How does a small helical protein grip a surface where leucines and isoleucines lie beside asparagine, serine and glutamate? It has to cover the nonpolar side chains while leaving each polar group either a partner or access to water. That is the problem posed by this site on ATP phosphoribosyltransferase from Pseudoramibacter alactolyticus, the enzyme that begins histidine biosynthesis. Every structure and binding outcome here is predicted by computation, not measured.

The target sequence is: MVQKENAKIKMALAKGRVANKTIDRLKEIGYVFPDYAKDSRKLIFTDTTNTVEFFLVKSPDVGTYVEKGAADIGVVGRDVLLEHPANVYELLNLNIGLCRMCVAGFAGTKIQYNRKLTVGTKYPHIAKTYFNRLDQPADLITINGSVELGPILGLCDCIVDIVESGSTLRENGLVVLETLFEISSRLIVNQVSLKTKSQAIDPIIQKFEALAL

The starting minibinder, 94 residues long, is: RKTFREGELPDPEDPDYEEHYREQIENYEEAVDLIRPMSREELLEGGAAALRLLETAEPELARVVRAYLAAFADRLQLLYGVSEEEVRERARRR

Predicted starting complex, target first:
């Protein structure tokens, strides 16, 4: 058999801090990408051993690229996986990008009312699921740039968004009202690739797993 | 003094002018939709809050807030004849 059919492992990474930290971990386990730069025009970046390549996509699309087989592996936050479900295997918690999904607003804001709430969010599925569990009607709005503008400008009663330290909320006079769940980046794998490319994927998974902690 | 709409536009010397201009159009149109159900008093308080926020906002946030301020001001003027100075006066109240 011709060994050229042992294809490179393709990774979809969410552009931004998650991708950068993932690339740093890839370097720690032996995969170096000399052509990578923030302003590079290249679509695909290949490591020096010609065994791994990655491309950068918007966070909400990572699951789709892995599900459809355009990528064998993806790295994406738990928040994105919950908001945009995909038929993939979630294999590892990478413990990067640690934050919380929260309800936030002005102190004293009640998240259960006798009336419909207006909720600012970039996570409509997560927000709707949460308020439905409370039997609390909610209308959702999305604000470009910053959802905390919602309460500040009187556009909504509260927001559902990710929070790291909470300092940005406090600087704008907002507080965390509820914490919904913890978030970290997850390594996901295409269901077919895990079986057909196991010789190439398994070492990568094992090396990432050994870095955990 | 520039009107709130004139202040919404990016600096012509901005190295990312085209991108920021497009973003301002999108931000303004978003604001128009979101403020549509607001009462006169809610619009006035929203505009005042936007002005106060601009005193401390970082450049990226300030661009978004300026688009909202313009939308608040436009709707206030068109529906209620409220002037930009009235919005500024409300913002100065403590």
């Amino acid at each position: 058999m011709v060994q050229k059919e042992n294809a490179k492992i393709k990774m979809a990474l969410a552009k931004g801090r998650v991708a950068n930290k993932t690339i740093d971990r890839l370097k720690e386990i032996g995969y170096v990408f000399p052509d990578y730069a923030k302003d590079s025009r290249k679509l695909i970046f290949t490591d020096t051993t010609n065994t791994v390549e990655f491309f950068l996509v918007k966070s909400p699309d990572v699951g789709t690229y892995v599900e459809k087989g355009a990528a064998d592996i993806g790295v994406v936050g738990r928040d994105v996986l919950l908001e945009h479900p995909a038929n993939v295997y979630e294999l590892l918690n990478l413990n990067i990008g640690l934050c919380r999904m929260c309800v936030a607003g002005f102190a004293g804001t009640k998240i259960q009312y006798n009336r419909k709430l207006t909720v600012g969010t970039k996570y409509p599925h997560i927000a709707k699921t949460y308020f439905n569990r409370l039997d609390q009607p909610a209308d959702l709005i999305t604000i470009n740039g910053s959802v905390e503008l919602g309460p500040i400008l009187g556009l909504c009663d509260c927001i559902v968004d990710i929070v790291e330290s909470g300092s940005t909320l406090r600087e704008n006079g907002l507080v965390v009202l509820e914490t919904l769940f913890e978030i970290s980046s997850r390594l996901i794998v295409n269901q077919v690739s895990l079986k057909t490319k196991s010789q190439a994927i398994d070492p990568i998974i094992q090396k990432f797993e050994a870095l955990a902690l | 003094r520039k009107t709130f709409r004139e202040g919404e536009l990016p600096d012509p010397e901005d190295p990312d002018y085209e991108e920021h201009y497009r973003e301002q159009i999108e931000n303004y149109e978003e604001a128009v939709d979101l403020i549509r159900p607001m009462s006169r008093e809610e619009l006035l308080e929203g505009g005042a809050a936007a002005l106060r926020l601009l005193e401390t906002a970082e450049p990226e946030l300030a661009r978004v807030v300026r688009a909202y301020l313009a939308a608040f001001a436009d709707r206030l003027q068109l529906l209620y004849g409220v002037s930009e100075e009235e919005v500024r006066e409300r913002a100065r109240r403590r």

Each design makes replacements in the incumbent, the best binder so far.

The first design, Val65→Thr, is predicted to bind more tightly and becomes the incumbent. Val65, in the binder's fourth helix, rests against target Leu149. Threonine is similar in size but more polar and only grazes that leucine, while binder Tyr68 gains contact with it. The benefit may come from letting this aromatic neighbor settle onto the target.

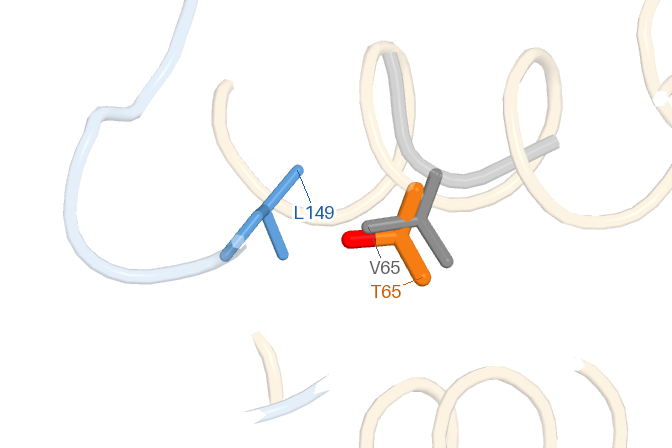
Val65→Thr beside target Leu149, with the old side chain gray, the new one orange and target residues blue. Dashes in these pictures mark polar contacts in a single prediction; the discussion ignores those that don't recur across predictions.

With Thr65→Ile/Tyr80→Phe, computed binding goes down. Isoleucine restores close contact with target Leu149, and binder Tyr68 loses it, suggesting that the two compete for the same leucine. Position 80, farther along helix 4, has no lasting target contact as either residue, though its contribution cannot be excluded.

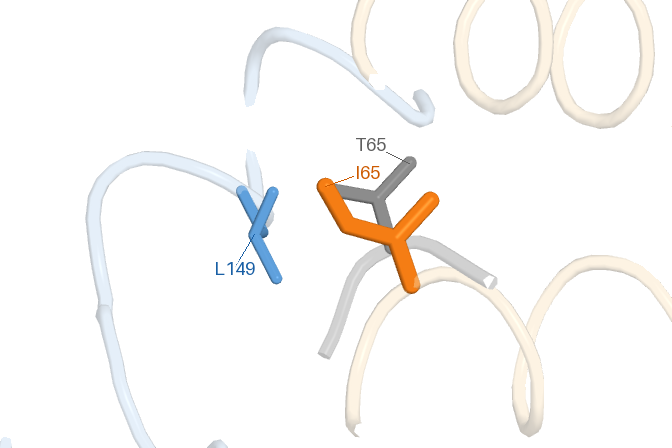
Thr65→Ile beside target Leu149.

Glu30→Asp/Leu61→Ile/Phe72→Leu is expected to be a far weaker binder, and no reliable bound arrangement emerges. In the incumbent, Glu30 of helix 2 lies against target Ile143 and hydrogen-bonds to target Asn144, including its backbone. Leu61 and Phe72 of helix 4 cover target Leu149 and Leu153, respectively. Each replacement preserves chemical class but alters reach or shape, and any could be responsible.

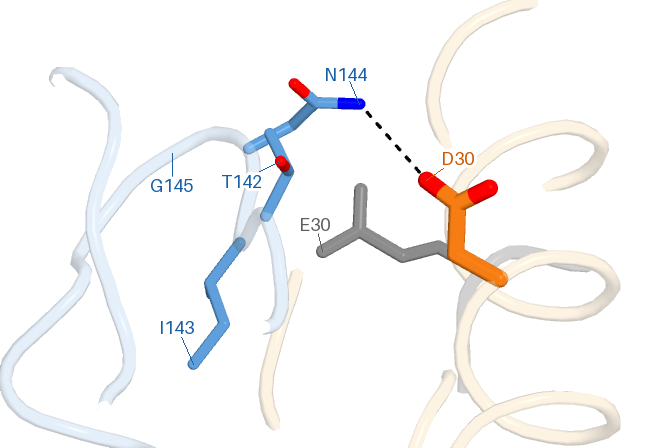
Glu30→Asp near target Thr142, Ile143, Asn144 and Gly145.

Thr3→Ser/Glu8→Ser/Val64→Ala is predicted to boost binding, and all three replacements carry forward. Binder positions 3, in a loop, and 8, in helix 1, form no persistent target contacts before or after. In helix 4, Val64 presses on target Leu149, whereas alanine just brushes Leu149 and Ser146. A smaller side chain may let the helix sit more comfortably, but this design does not isolate that effect.

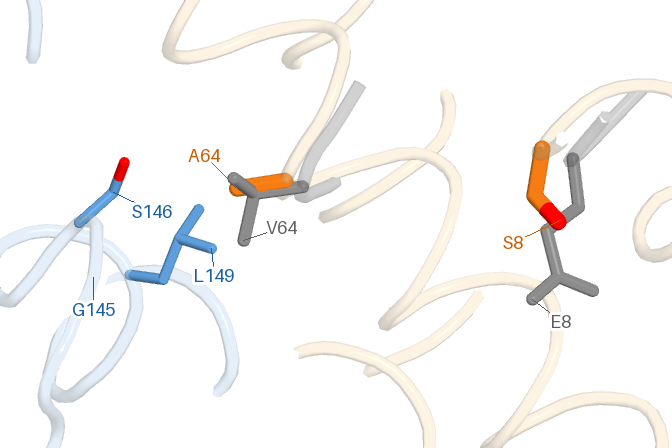
Val64→Ala and Glu8→Ser, shown with target Gly145, Ser146 and Leu149.

For Glu30→Arg/Met38→Leu/Thr65→Tyr, computed binding goes down sharply. The binder cannot be placed with confidence, so only the old contacts offer clues. Arginine reverses the charge of the residue that hydrogen-bonds to target Asn144, and tyrosine adds a large ring where threonine only skims target Leu149. Leucine also reshapes a binder loop residue that lightly touches target Leu153, Gly154 and Leu155.

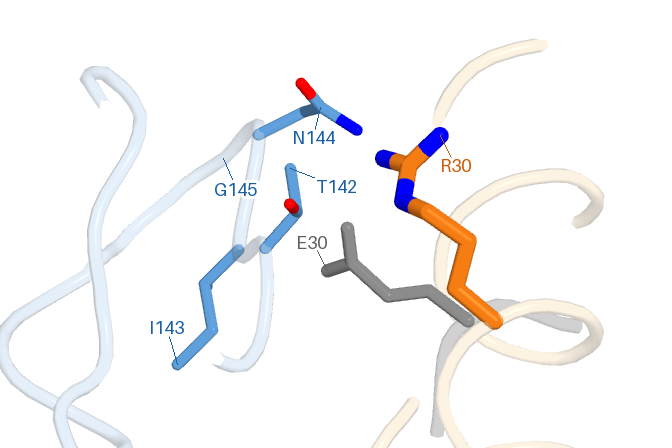
Glu30→Arg laid onto the earlier design's pose, near target Thr142, Ile143, Asn144 and Gly145.

Leu53→Ile/Tyr68→Glu is predicted to bind much more weakly, again without a dependable pose. In the incumbent, Leu53 of helix 3 meets target Ile152, and Tyr68 of helix 4 spans target Leu149, Leu153 and Leu155. A carboxylate is a poor chemical match for those leucines, although altered branching at position 53 could also contribute.

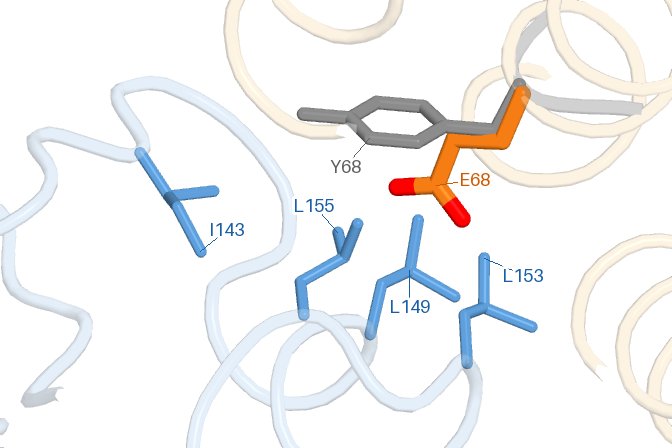
Tyr68→Glu laid onto the earlier design's pose, with target Ile143, Leu149, Leu153 and Leu155.

Ile25→Asn/Leu53→Ala/Ala64→Leu is predicted to diminish binding greatly. Binder position 25, in helix 2, stays out of steady contact, while Ala53 retains only a glancing touch on target Ile152. Leu64 now presses against target Ser146 and Leu149, but binder Leu61 loses target Glu148 and binder Tyr68 loses target Leu149. Plausibly, this design removes useful bulk at one position and crowds its neighbors at another.

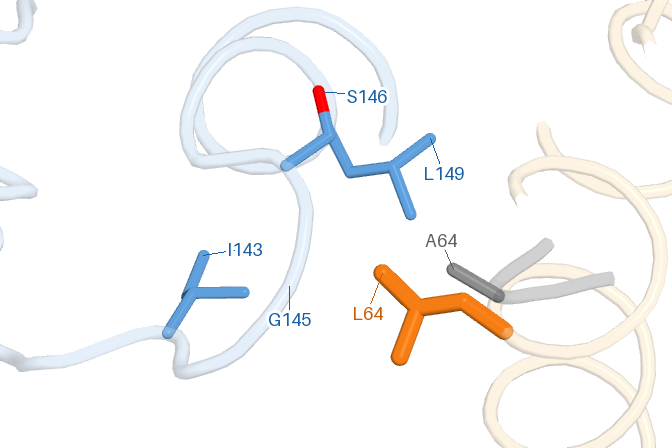
Ala64→Leu near target Ile143, Gly145, Ser146 and Leu149.

Gly47→Ala leaves computed binding essentially unchanged, and the incumbent stays. Alanine generally suits a helix better than glycine, but neither residue engages the target steadily from this position in helix 3.

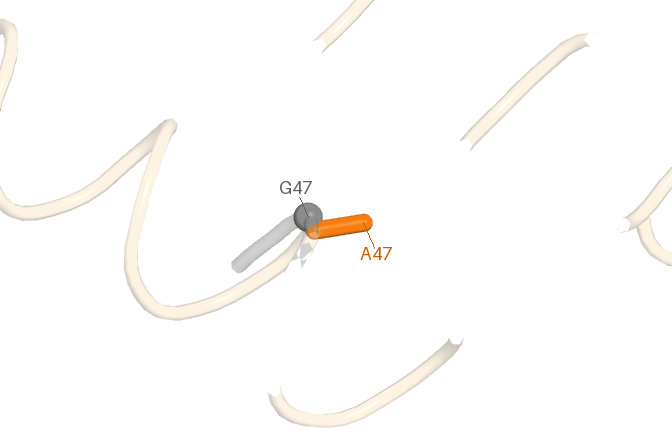
Gly47→Ala, with no target residue close enough to draw.

With Leu53→Tyr/Leu61→Lys, the design is expected to be a much weaker binder. Tyr53 keeps the contact with target Ile152, adds Leu149 and Asn172, and hydrogen-bonds to Glu148. Binder Leu61 lies against target Glu148 and Leu149; lysine trades Leu149 for Ser146 and forms a salt bridge to Glu148. Meanwhile, binder Glu30 loses contact with target Ile143. More contacts need not mean a better interface: the new polar pairs may not repay the lost packing and the cost of shedding water.

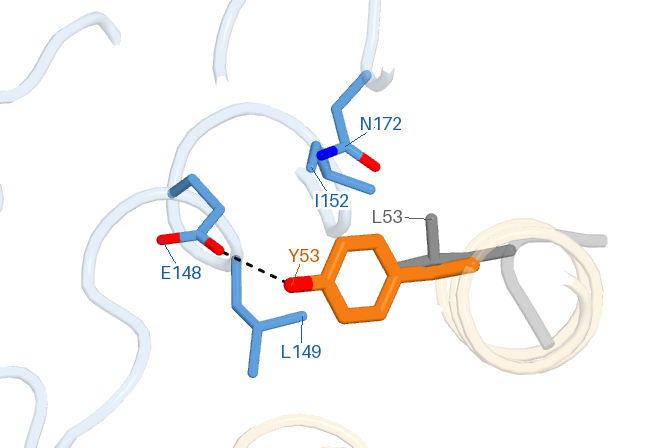
Leu53→Tyr among target Glu148, Leu149, Ile152 and Asn172.

Leu61→Gly alone sends computed binding down steeply. Leucine's contacts with target Glu148 and Leu149 vanish, and glycine supplies nothing in their place. This single replacement shows that position 61 matters to the prediction, probably through its packing and perhaps also because glycine loosens helices.

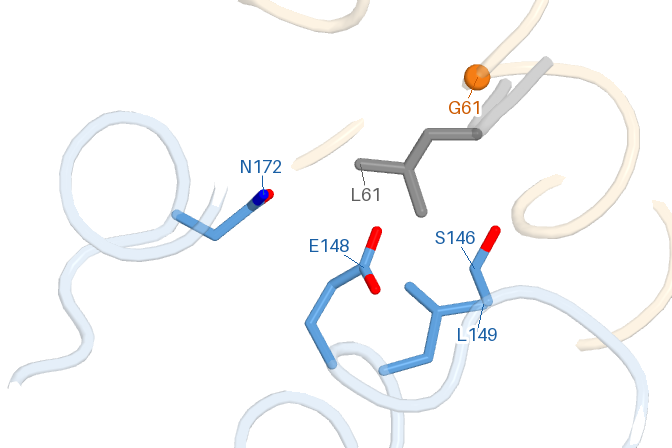
Leu61→Gly near target Ser146, Glu148, Leu149 and Asn172.

Met38→Gln/Leu61→Ile/Tyr68→Leu is predicted to bind far more weakly and yields no trustworthy complex. The binder loop becomes more polar near target Leu155, the side chain over target Glu148 and Leu149 changes its branching, and the ring spanning the target's leucines disappears. Hydrophobicity without the matching shape may be insufficient, but the effects cannot be separated.

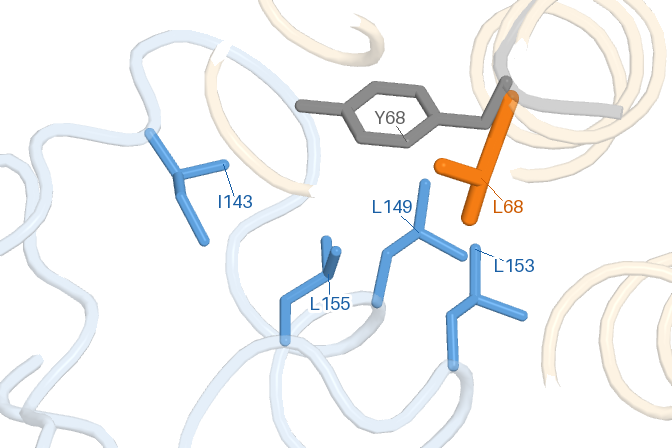
Tyr68→Leu laid onto the earlier design's pose, with target Ile143, Leu149, Leu153 and Leu155.

On its own, Tyr68→Glu is predicted to diminish binding severely, leaving the binder's placement uncertain. This replacement is therefore enough to cause a large loss without its earlier companion, Leu53→Ile. The likely reason is twofold: target Leu149, Leu153 and Leu155 lose their aromatic cover, and a charge would have to be buried against them.

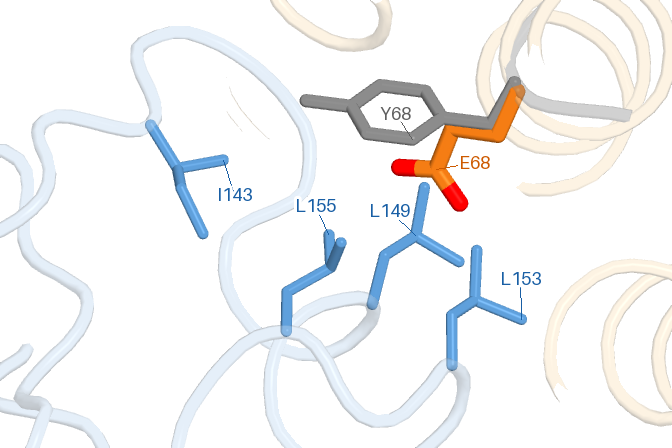
Tyr68→Glu alone, laid onto the earlier design's pose beside target Ile143, Leu149, Leu153 and Leu155.

With Asp33→Ser/Gly47→Ala, computed binding goes up, and both replacements enter the incumbent. Neither position 33 in helix 2 nor position 47 in helix 3 holds a target contact, before or after. Since Gly47→Ala alone is neutral, the gain seems to need Asp33→Ser, by itself or in combination. The contacts do not explain why.

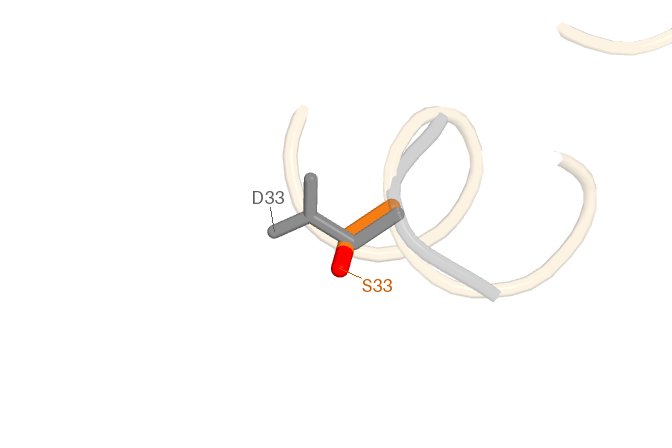
Asp33→Ser, with no target residue close enough to draw.

Ala50→Asp is predicted to bind more weakly. Ala50, in helix 3, sits against target Leu153. With aspartate the binder adopts a different pose, in which Asp50 rests on target Tyr89, hydrogen-bonds to Tyr89 and Gln191, and forms a salt bridge with Lys195. The charge presumably fits poorly beside leucine, and its new partners do not make up for the original arrangement.

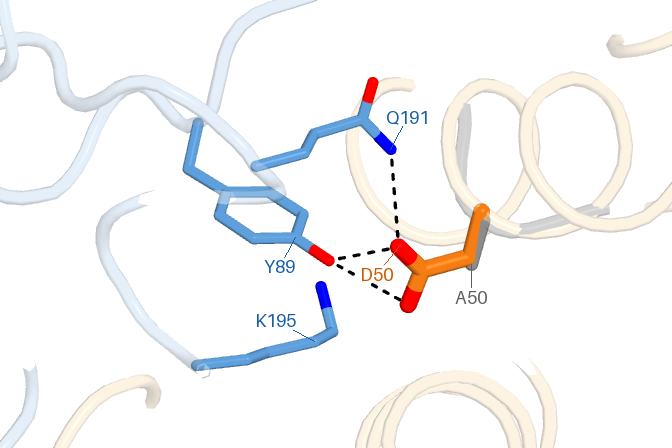
Ala50→Asp with target Tyr89, Gln191 and Lys195, the old binder laid onto the new pose.

Glu30→Arg/Leu34→Val/Leu53→Met is expected to be a far weaker binder. Arg30 merely brushes target Thr142 and Asn144, losing glutamate's hydrogen bonds and its contact with Ile143. In helix 2, Val34 still meets target Ile141 and Leu155, as leucine does. Met53 keeps target Ile152 and adds Leu149, while binder Leu61 loses target Glu148. The missing hydrogen bonds are a plausible cause, though not an isolated one.

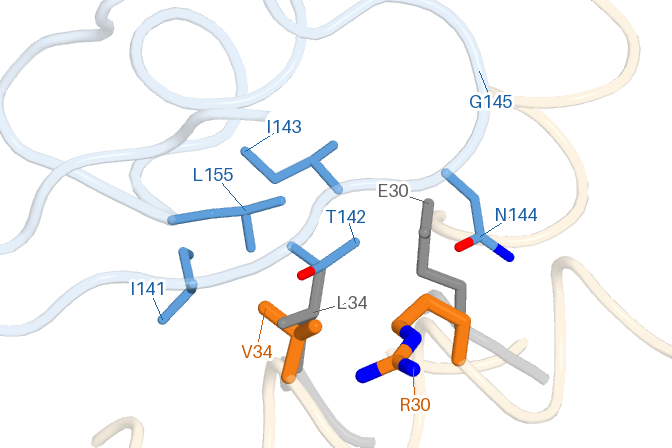
Leu34→Val and Glu30→Arg, with target Ile141, Thr142, Ile143, Asn144, Gly145 and Leu155.

The best design overall carries Thr3→Ser/Glu8→Ser/Asp33→Ser/Gly47→Ala/Val64→Ala/Val65→Thr. It is predicted to bind far more tightly than the starting binder, and its interface is modeled with confidence.

Its sequence is: RKSFREGSLPDPEDPDYEEHYREQIENYEEAVSLIRPMSREELLEGAAAALRLLETAEPELARATRAYLAAFADRLQLLYGVSEEEVRERARRR

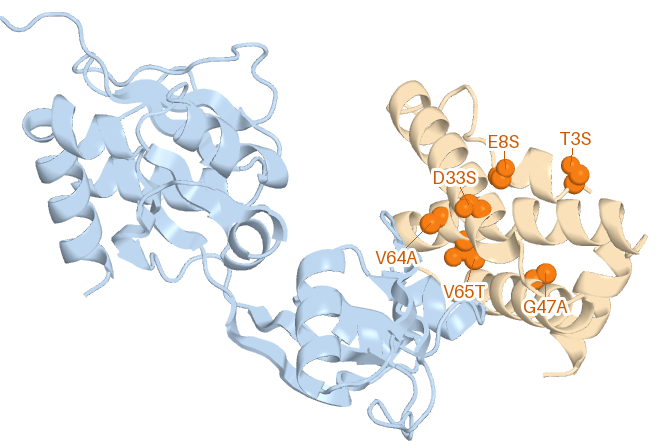
The final complex, with the target pale blue, the binder pale orange and side chains that differ from the start as orange spheres.

The predictions favor a binder with a closely fitted nonpolar face and a polar anchor beside it. The clearest evidence supports an aromatic Tyr68 across target Leu149, Leu153 and Leu155, an aliphatic Leu61 against target Glu148 and Leu149, and a small, uncharged Ala50 against target Leu153. Binder Leu34, Met38, Leu53 and Phe72 extend the nonpolar cover over target Ile141, Ile152, Leu153 and Leu155, while binder Glu30 offers a carboxylate that reaches target Asn144. Those five positions are varied only in combinations, so their individual requirements are less certain.

Near target Leu149, the predictions favor modest side chains, alanine at binder position 64 and threonine at 65, which appear to leave room for Leu61 and Tyr68. Away from the contacts, they favor Ser33 in the presence of Ala47. They disfavor negative charge at 50 or 68 and glycine at 61, along with combinations that enlarge 64 or 65, shorten Glu30 or reverse its charge, or trade the leucines at 53 and 61 for polar contacts.